# Interface changes in a minibinder against RimI

The target is ribosomal protein S18 acetylase RimI from Verrucomicrobiota, and the sequence used may represent one domain of the protein. Its site combines a stretch of helix and loop rich in aromatic residues with a group of strands and loops bearing several charged side chains.

Target sequence: MVDLVKVSLRAARDNDRSFGFAVKKAAMRPYIEPAWGWDEAFQVEYHRKGWVKQRPQIITLDGADIGTIEIVRGEIGFHLGEFYLFPAYQRQGIGLHLMTALLRDADAAGLPIRLEVFRVNPVQSLYLRCGFRVTGEFKTHYRMERAPMPAVQP

Starting 90-residue minibinder: MTEELKKIKELVLELLDMVGDEEKKDRVREIAEDASDSKEFLDEAEDILEDLEIEIKGSGSPEVNSSTFDYQAKQILHKVKKLKKKLEER

The two are predicted to dock like this:
């Protein structure tokens, strides 16, 4: 039983690059490879270049690194990018726990959240439960968006 | 058109559909019908993808600037360049 109170986020550093690639590969290769193929050299180099320019946050559980999450806030909304957990930590409420914090931030800002997800990735059920709706349908991906929920006070 | 070229065409069209660029979609379809050989198609696809990467970097729109679209564009461009090199090595 995962203790969700012990889930937290920390800034990624240069030396987290190998961890970031490992979790991306573990979580996403099953979707990337059928869609586009998996060229390991390309994937490593793309990841390296991205790690220089911008980095996700590291998801931790009781101090152990278990995944990454990329949230980008712009003027017109939030974008949920690379959101990966090692398979052993999936489907245990960690995703919903993290999403709840993002939903609060977006609501407080009055801004929508947007994302793209592989059509065959079951994580979309989590997004639907969080109030996301499909706003675009493409061959391999859905685009999803969640409108902010205003606070209603009696 | 080979299966590899058909796959590249499909991937380019999907990316362009996601970014909403109907002009480039039409251009890709026209090049796919009119190209005299595989190299001509791949050269034109490469040009379209490189133009799109510039637009993705310069756009303020979340739909165009997302890391997903950048990844997808760079992945397809890699496949194009790899196939061009394979054709030159015959």
């Amino acid at each position: 039983m995962v203790d969700l109170v012990k889930v937290s986020l920390r800034a990624a550093r240069d030396n987290d690059r190998s961890f970031g690639f490992a979790v991306k590969k573990a979580a996403m290769r099953p979707y990337i490879e059928p869609a586009w193929g998996w060229d390991e050299a390309f994937q490593v180099e793309y990841h390296r270049k991205g790690w220089v320019k911008q980095r996700p946050q590291i998801i931790t559980l009781d101090g152990a690194d278990i995944g990454t999450i990329e949230i980008v806030r712009g003027e017109i909304g939030f974008h949920l990018g690379e959101f990966y957990l090692f398979p052993a930590y999936q489907r245990q409420g960690i995703g919903l726990h993290l999403m709840t914090a993002l939903l609060r931030d977006a609501d407080a800002a009055g801004l929508p959240i947007r994302l793209e997800v592989f059509r065959v990735n079951p994580v979309q059920s989590l997004y639907l439960r969080c109030g996301f709706r499909v706003t675009g349908e493409f061959k391999t991906h859905y685009r999803m968006e969640r409108a902010p929920m205003p606070a209603v006070q009696p | 058109m080979t299966e590899e070229l058909k796959k590249i065409k499909e991937l380019v069209l999907e990316l362009l559909d996601m970014v909403g660029d109907e002009e480039k979609k039409d251009r890709v379809r026209e090049i796919a019908e009119d190209a005299s050989d595989s190299k001509e198609f791949l050269d034109e696809a490469e040009d379209i993808l490189e133009d799109l990467e510039i637009e993705i970097k310069g756009s303020g729109s979340p739909e165009v600037n997302s890391s997903t679209f950048d990844y997808q564009a760079k992945q397809i461009l890699h496949k194009v360049k790899k196939l061009k090199k394979k054709l030159e090595e015959r």

Binder helix 4 lies against target Trp36, Phe42, Gln43 and Tyr46, while the preceding loop approaches the target's strands. Binder helix 1 reaches from target Ala35 and Trp36 to target Phe138, Lys139 and Thr140. All structures and effects on binding here are computed, not measured, and reflect a prediction model's assessment of the interface. Each mutant is made from and compared with the running best, initially the starting design.

## Mutant 1: Q75Y

Binder Gln75, in helix 4, rests against target Trp36 and Phe42 and hydrogen-bonds to Gln43. With tyrosine here, predicted binding is about the same, and the change is not kept. The ring retains both aromatic neighbours but bonds to the backbone of target Gly37 instead, while binder Lys79 loses its bond to the target Trp36 backbone. The gains and losses may cancel.

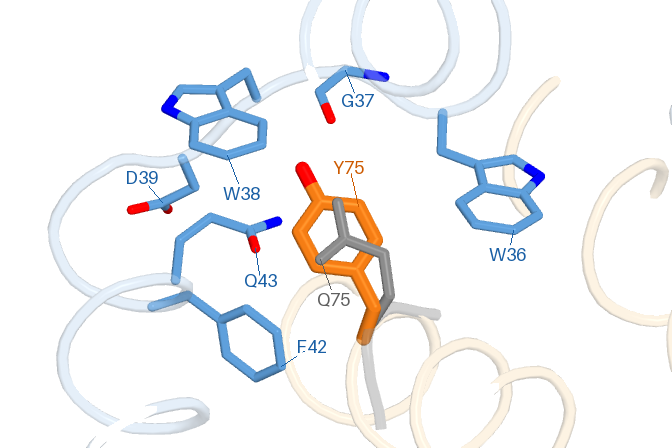
Q75Y, with the old side chain in gray, the new one in orange, and target residues including Trp36, Gly37, Phe42 and Gln43 in blue. Only one of the repeated predictions is pictured each time, with dashes for its possible hydrogen bonds; the discussion ignores those that don't recur across predictions.

## Mutant 2: F69H

Histidine replaces binder Phe69, which contacts target Glu116 from helix 4. The change is expected to reduce affinity and is discarded. His69 adds contact with target Phe138 and hydrogen bonds to His141 and Arg143, but the pose shifts, and helix 1 loses bonds to target Arg143 and the Thr140 backbone. The new interactions probably do not repay that disturbance.

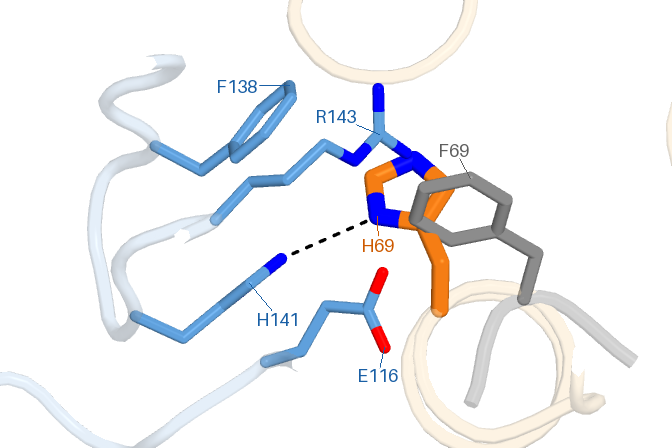
F69H beside target Glu116, Phe138, His141 and Arg143.

## Mutant 3: L11K

Binder Leu11, a helix 1 residue lying against target Trp36, becomes lysine. Predicted binding is much weaker, so leucine stays. Lys11 still meets target Trp36 and even hydrogen-bonds to the Ala35 backbone, so the contacts alone do not explain the result. One possible cost is stripping water from a charged group in a nonpolar setting.

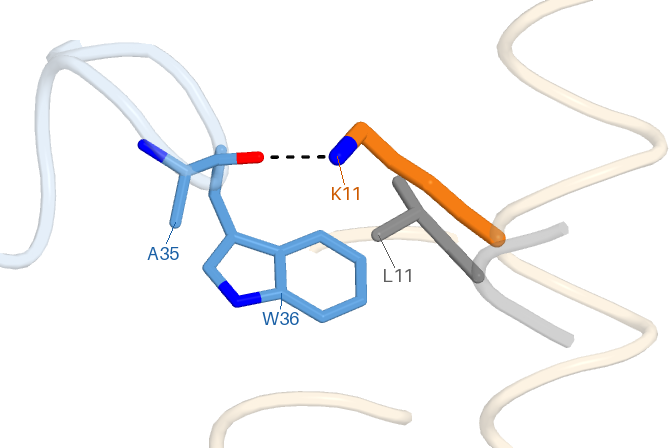
L11K with target Ala35 and Trp36.

## Mutant 4: K7W, E14L and Y71F

In binder helix 1, Lys7 hydrogen-bonds to the target Ala35 backbone, and Glu14 touches target Lys139 and bonds to Thr140. Binder Tyr71, in helix 4, sits among target Ile32, Trp36, Gln43 and Tyr46, bonding to Gln43 and, through its own backbone, to Tyr46. The three become tryptophan, leucine and phenylalanine, respectively.

Together these changes are expected to reduce affinity greatly, and none is kept. The binder can no longer be placed reliably. Lost side-chain hydrogen bonds or the bulk of tryptophan could be responsible, but the effects cannot be separated.

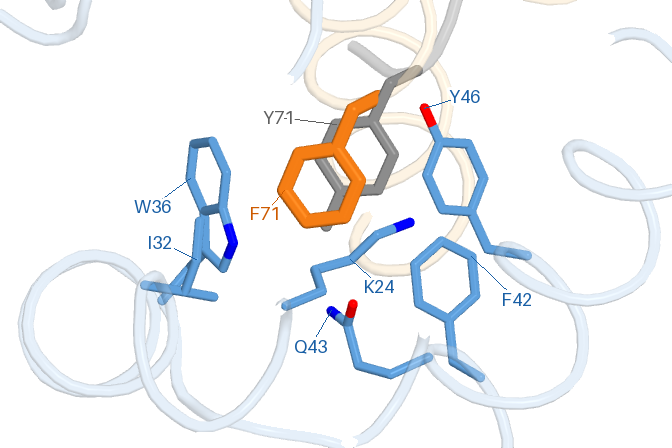
Y71F among target Ile32, Trp36, Phe42, Gln43 and Tyr46.

## Mutant 5: L11V

This change shortens binder Leu11, the helix 1 partner of target Trp36, to valine. Predicted binding is weaker, and the running best stands. Val11 only grazes the tryptophan, and further along the helix, contacts with target Thr140 and Phe138 are lost. Taken with L11K, this suggests that the position needs both nonpolar character and sufficient reach.

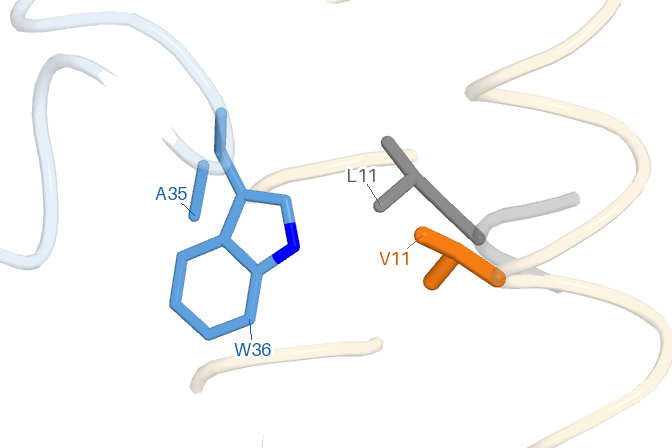
L11V near target Ala35 and Trp36.

## Mutant 6: Q75D

Aspartate takes the place of binder Gln75, which touches target Trp36 and Phe42 and bonds to Gln43. A large reduction in affinity is expected, and the mutant is dropped. The model yields no dependable arrangement from which to read contacts. A short, charged side chain plausibly suits these aromatic neighbours poorly, and aspartate also tends to destabilize helices.

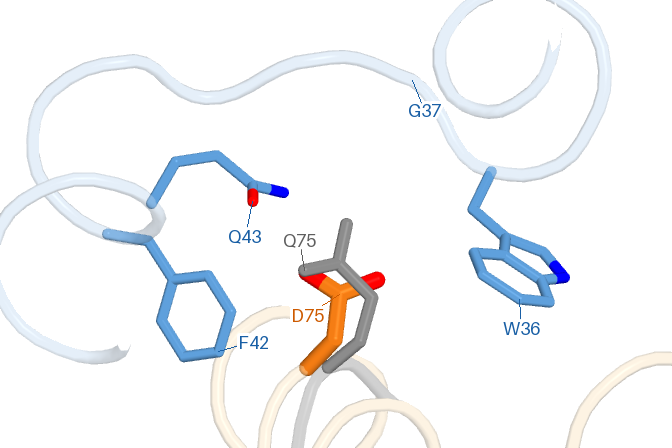
Q75D with target Trp36, Gly37, Phe42 and Gln43.

## Mutant 7: Y71S

Binder Tyr71, which contacts target Ile32, Trp36, Gln43 and Tyr46, is reduced to serine. Predicted binding is far weaker, so tyrosine is retained. The binder's placement becomes uncertain. Serine keeps a hydroxyl but lacks the ring's surface and length, and this single change suggests that Tyr71 anchors helix 4.

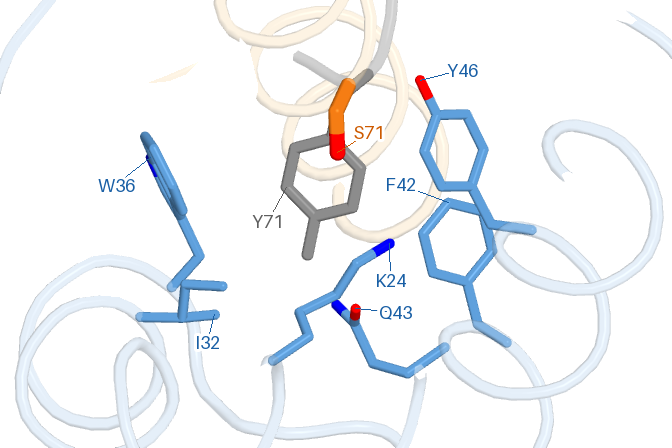
Y71S among target Ile32, Trp36, Phe42, Gln43 and Tyr46.

## Mutant 8: M18S

Binder Met18, in helix 1, lies against target Glu116, Phe138 and His141, and its backbone bonds to target Arg143. Serine here is expected to reduce affinity and is not adopted. Only the Phe138 contact survives at this position, and binder Glu14 loses its bonds to target Thr140 while gaining a salt bridge to Lys139. Binder Leu11 also leaves target Trp36. The long methionine may therefore help seat the whole helix.

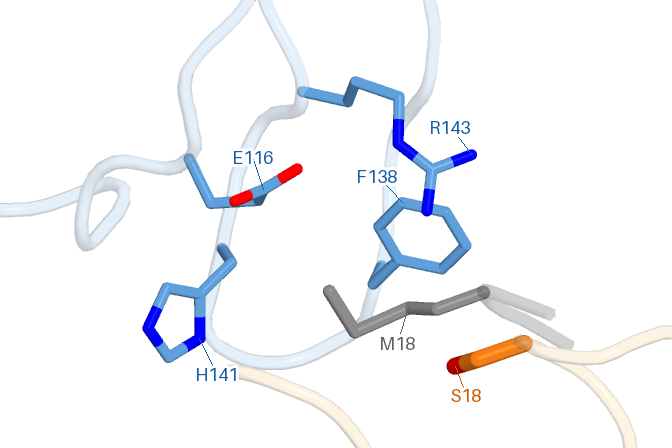
M18S beside target Glu116, Phe138, His141 and Arg143.

## Mutant 9: D17Y, Y71W and H78V

Binder Asp17, touching target Phe138 from helix 1, becomes tyrosine. Binder Tyr71, set among target Ile32, Trp36, Gln43 and Tyr46, becomes tryptophan. Binder His78, which bonds to target Asp39 and touches Phe42 from helix 4, becomes valine.

The combination gives much weaker predicted binding and is set aside. No trustworthy pose emerges. Crowding at position 71 or a lost hydrogen bond at position 78 might contribute, but no one change can be blamed.

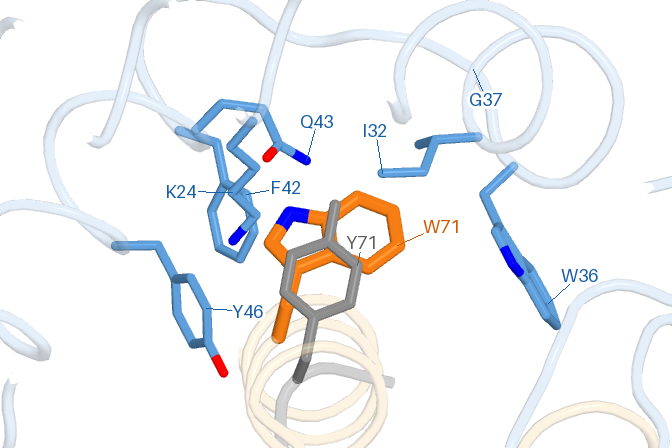
Y71W with target Ile32, Trp36, Gly37, Phe42, Gln43 and Tyr46.

## Mutant 10: H78Y

Tyrosine replaces binder His78, the neighbour of target Asp39 and Phe42. This is expected to enhance affinity, and the mutant becomes the running best. Tyr78 preserves the hydrogen bond to target Asp39 and the contact with Phe42, and now also rests against Asp39. The larger ring probably covers more surface while still offering a donor to the carboxylate.

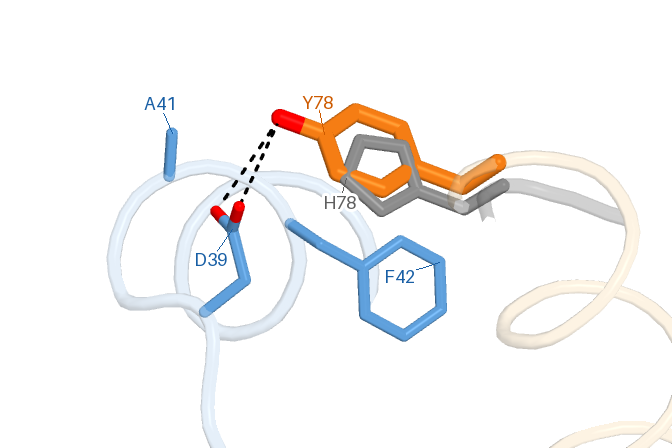
H78Y next to target Asp39, Ala41 and Phe42.

## Mutant 11: Q75Y

With Tyr78 in the binder, its Gln75 touches target Phe42 and bonds to Gln43. Tyrosine at position 75 again leaves predicted binding essentially unchanged and is not carried forward. It contacts target Trp36 and Phe42 and bonds to the Gly37 backbone, but the Gln43 bond disappears, as does the bond from binder Lys79 to target Trp36. This looks like the same even exchange as before.

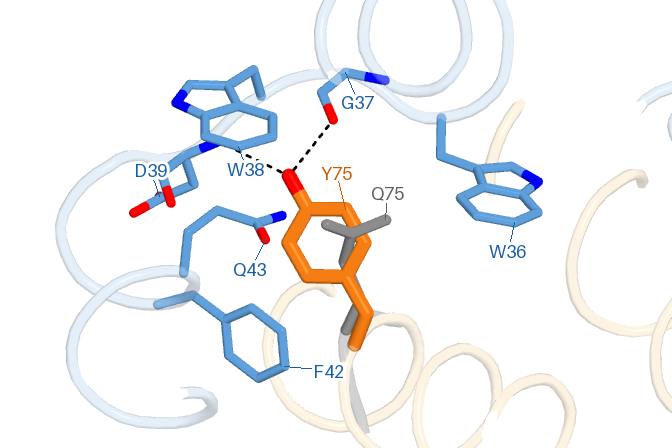
Q75Y with target Trp36, Gly37, Asp39, Phe42 and Gln43.

## Mutant 12: Q72M

Binder Gln72, lying against target Trp36 from helix 4, becomes methionine. Predicted binding is stronger, and Q72M joins H78Y in the running best. Met72 has the same partner, so no new contact accounts for the gain. A flexible thioether likely suits the indole surface better than an amide, which is costlier to withdraw from water.

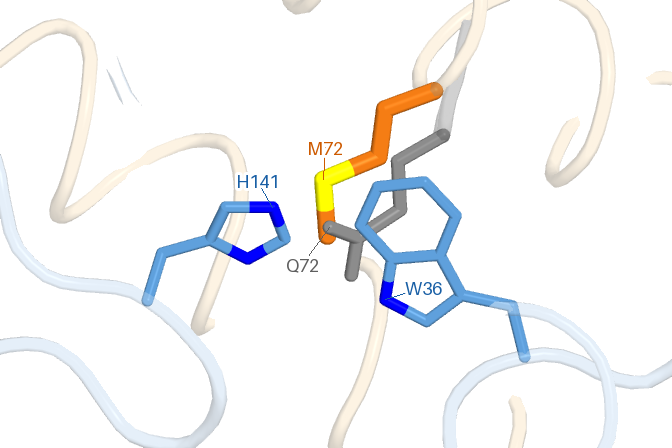
Q72M near target Trp36 and His141.

## Mutant 13: Q75M

Binder Gln75 now touches target Phe42 and hydrogen-bonds to Gln43 and the Trp36 backbone. Changing it to methionine is expected to enhance affinity, and the running best takes on Q75M. Met75 gives up those bonds and lies against both target rings, while binder Tyr71 loses contact with target Ile32. Nonpolar coverage of the aromatic patch appears to outweigh these losses.

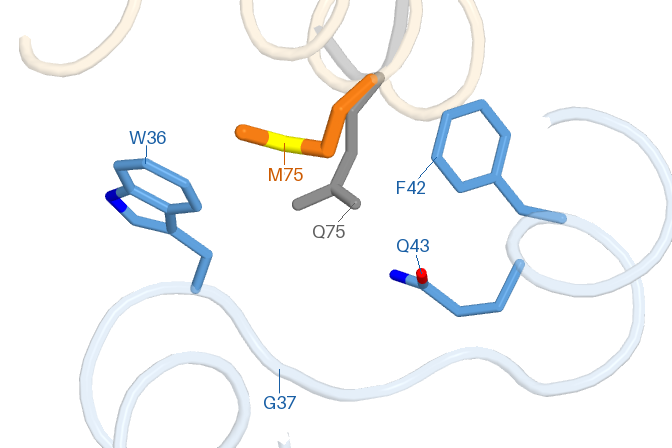
Q75M beside target Trp36, Gly37, Phe42 and Gln43.

## Mutant 14: I76A

Binder Ile76, in helix 4, has no persistent target contact and is trimmed to alanine. Expected affinity hardly moves, so isoleucine remains. Ala76 also lacks a steady partner. Elsewhere, binder Glu14 gains a bond to the target His141 backbone and binder Glu10 loses its salt bridge to target Lys139, among other shifts that seem to balance.

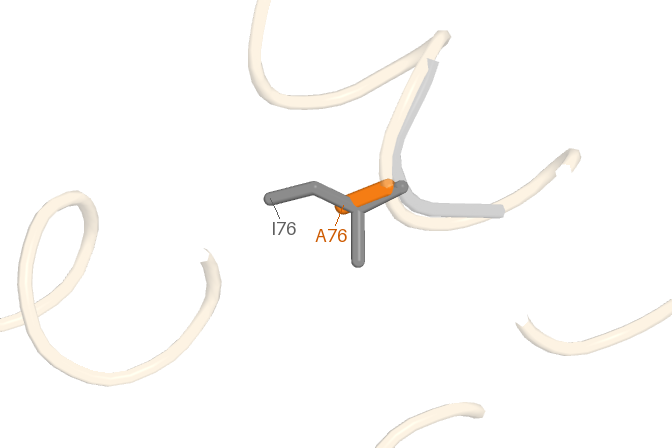
I76A, with no target residue near enough to be drawn.

## Mutant 15: N65G

Glycine replaces binder Asn65, a loop residue that does not consistently reach the target. Predicted binding is comparable, and the change is not retained. Gly65 makes no lasting contact either, and binder Met18 parts from target Glu116. The side chain at position 65 probably contributes little.

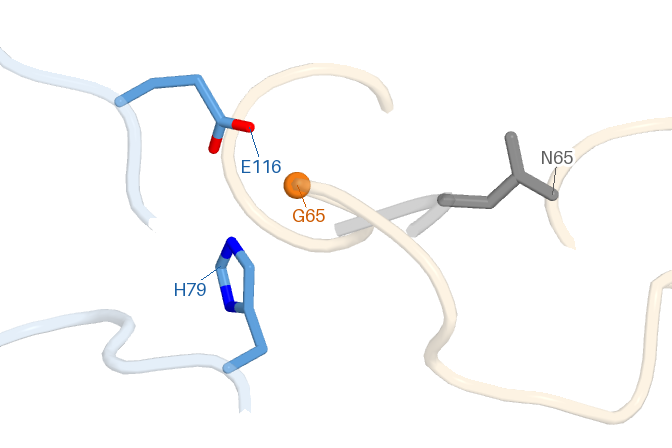
N65G, with the old binder overlaid on the new pose, near target His79 and Glu116.

## Mutant 16: K82H

Binder Lys82, in helix 4, forms a salt bridge with target Asp39. Histidine here is expected to leave affinity much as it is, and lysine stays. His82 has no stable target contact, suggesting that the bridge is dispensable, perhaps because water competes well for charges at the edge of an interface.

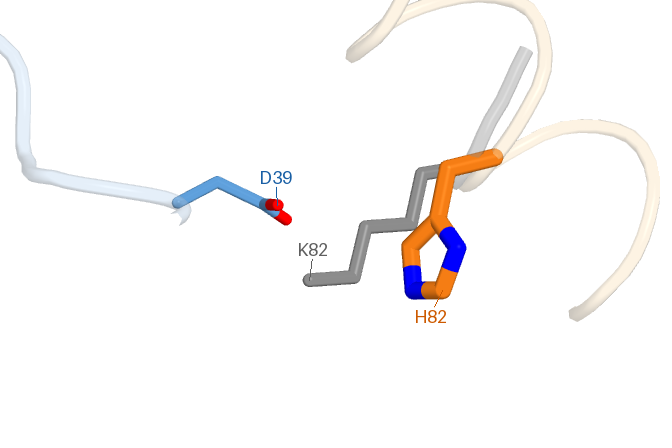
K82H with target Asp39.

## Mutant 17: K74V

Binder Lys74, which lies along target Phe42 and Tyr46 from helix 4, becomes valine. There is no clear difference in predicted binding, and the running best is unchanged. Val74 touches both rings, while binder Thr68 trades a hydrogen bond to target Glu116 for contact with His141. Lysine's hydrocarbon stem may supply what matters here, and valine can apparently do the same.

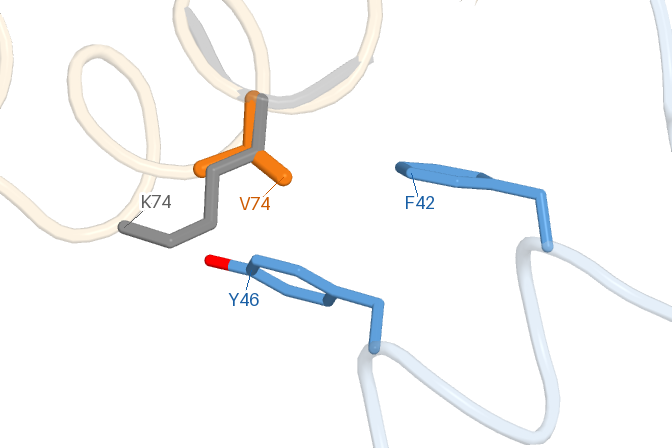
K74V beside target Phe42 and Tyr46.

## Mutant 18: K7I, L11M and M75Y

In the running best, binder Lys7 has no regular target partner, binder Leu11 touches target Trp36, and binder Met75 touches target Trp36 and Phe42. They become isoleucine, methionine and tyrosine, respectively.

Predicted binding is stronger, and all three changes are kept. Binder Ile7 and Met11 both meet target Trp36. Binder Tyr75 contacts target Trp36, Asp39 and Phe42 and bonds to the Gly37 and Asp39 backbones. Binder Glu14 gains a bond to the target His141 backbone, although the salt bridge to target Lys139 and a hydrogen bond to target Glu116 are lost. Fuller enclosure of target Trp36 is a plausible explanation, but the gain belongs to the combination.

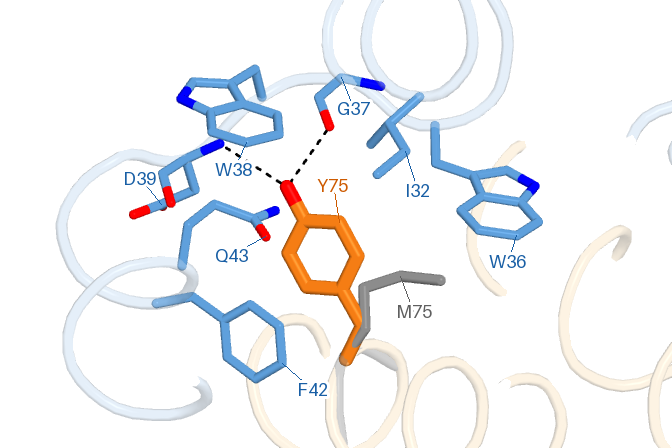
M75Y among target Trp36, Gly37, Asp39, Phe42 and Gln43.

## The design carrying K7I, L11M, Q72M, Q75Y and H78Y

Mutant 18 is the best design overall. Its predicted binding is much stronger than that of the starting design, and its interface is modelled with confidence.

Final sequence: MTEELKIIKEMVLELLDMVGDEEKKDRVREIAEDASDSKEFLDEAEDILEDLEIEIKGSGSPEVNSSTFDYMAKYILYKVKKLKKKLEER

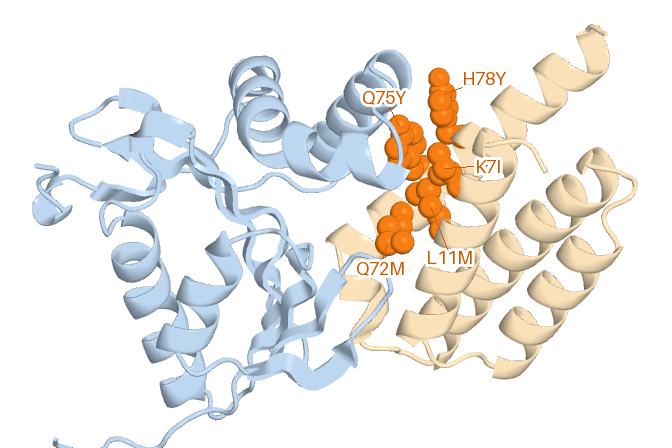
The final complex, with the target in pale blue, the binder in pale orange, and side chains that differ from the start as orange spheres.

## What the predictions favor

The predictions favor a binder that surrounds target Trp36 with sizeable nonpolar side chains, here Ile7, Met11 and Met72, although only the last was introduced alone. Binder Tyr71 appears to anchor the interface through its ring and its hydrogen bond to target Gln43. Binder position 75 suits a long, uncharged residue spanning target Trp36 and Phe42: methionine improves on glutamine, whereas tyrosine is neutral alone and features in a gain only alongside K7I and L11M. At binder position 78, tyrosine is favored for meeting target Phe42 while bonding to Asp39. Across the site, binder Met18 seems to need its length to hold helix 1 against the region around target Phe138.

Binder positions 65, 74, 76 and 82 each tolerate the one substitution tried. The predictions disfavor lysine or the shorter valine at binder position 11, aspartate at 75, truncation to serine at 18 or 71, and histidine at 69, whose added hydrogen bonds come with a shifted pose and lost contacts on helix 1.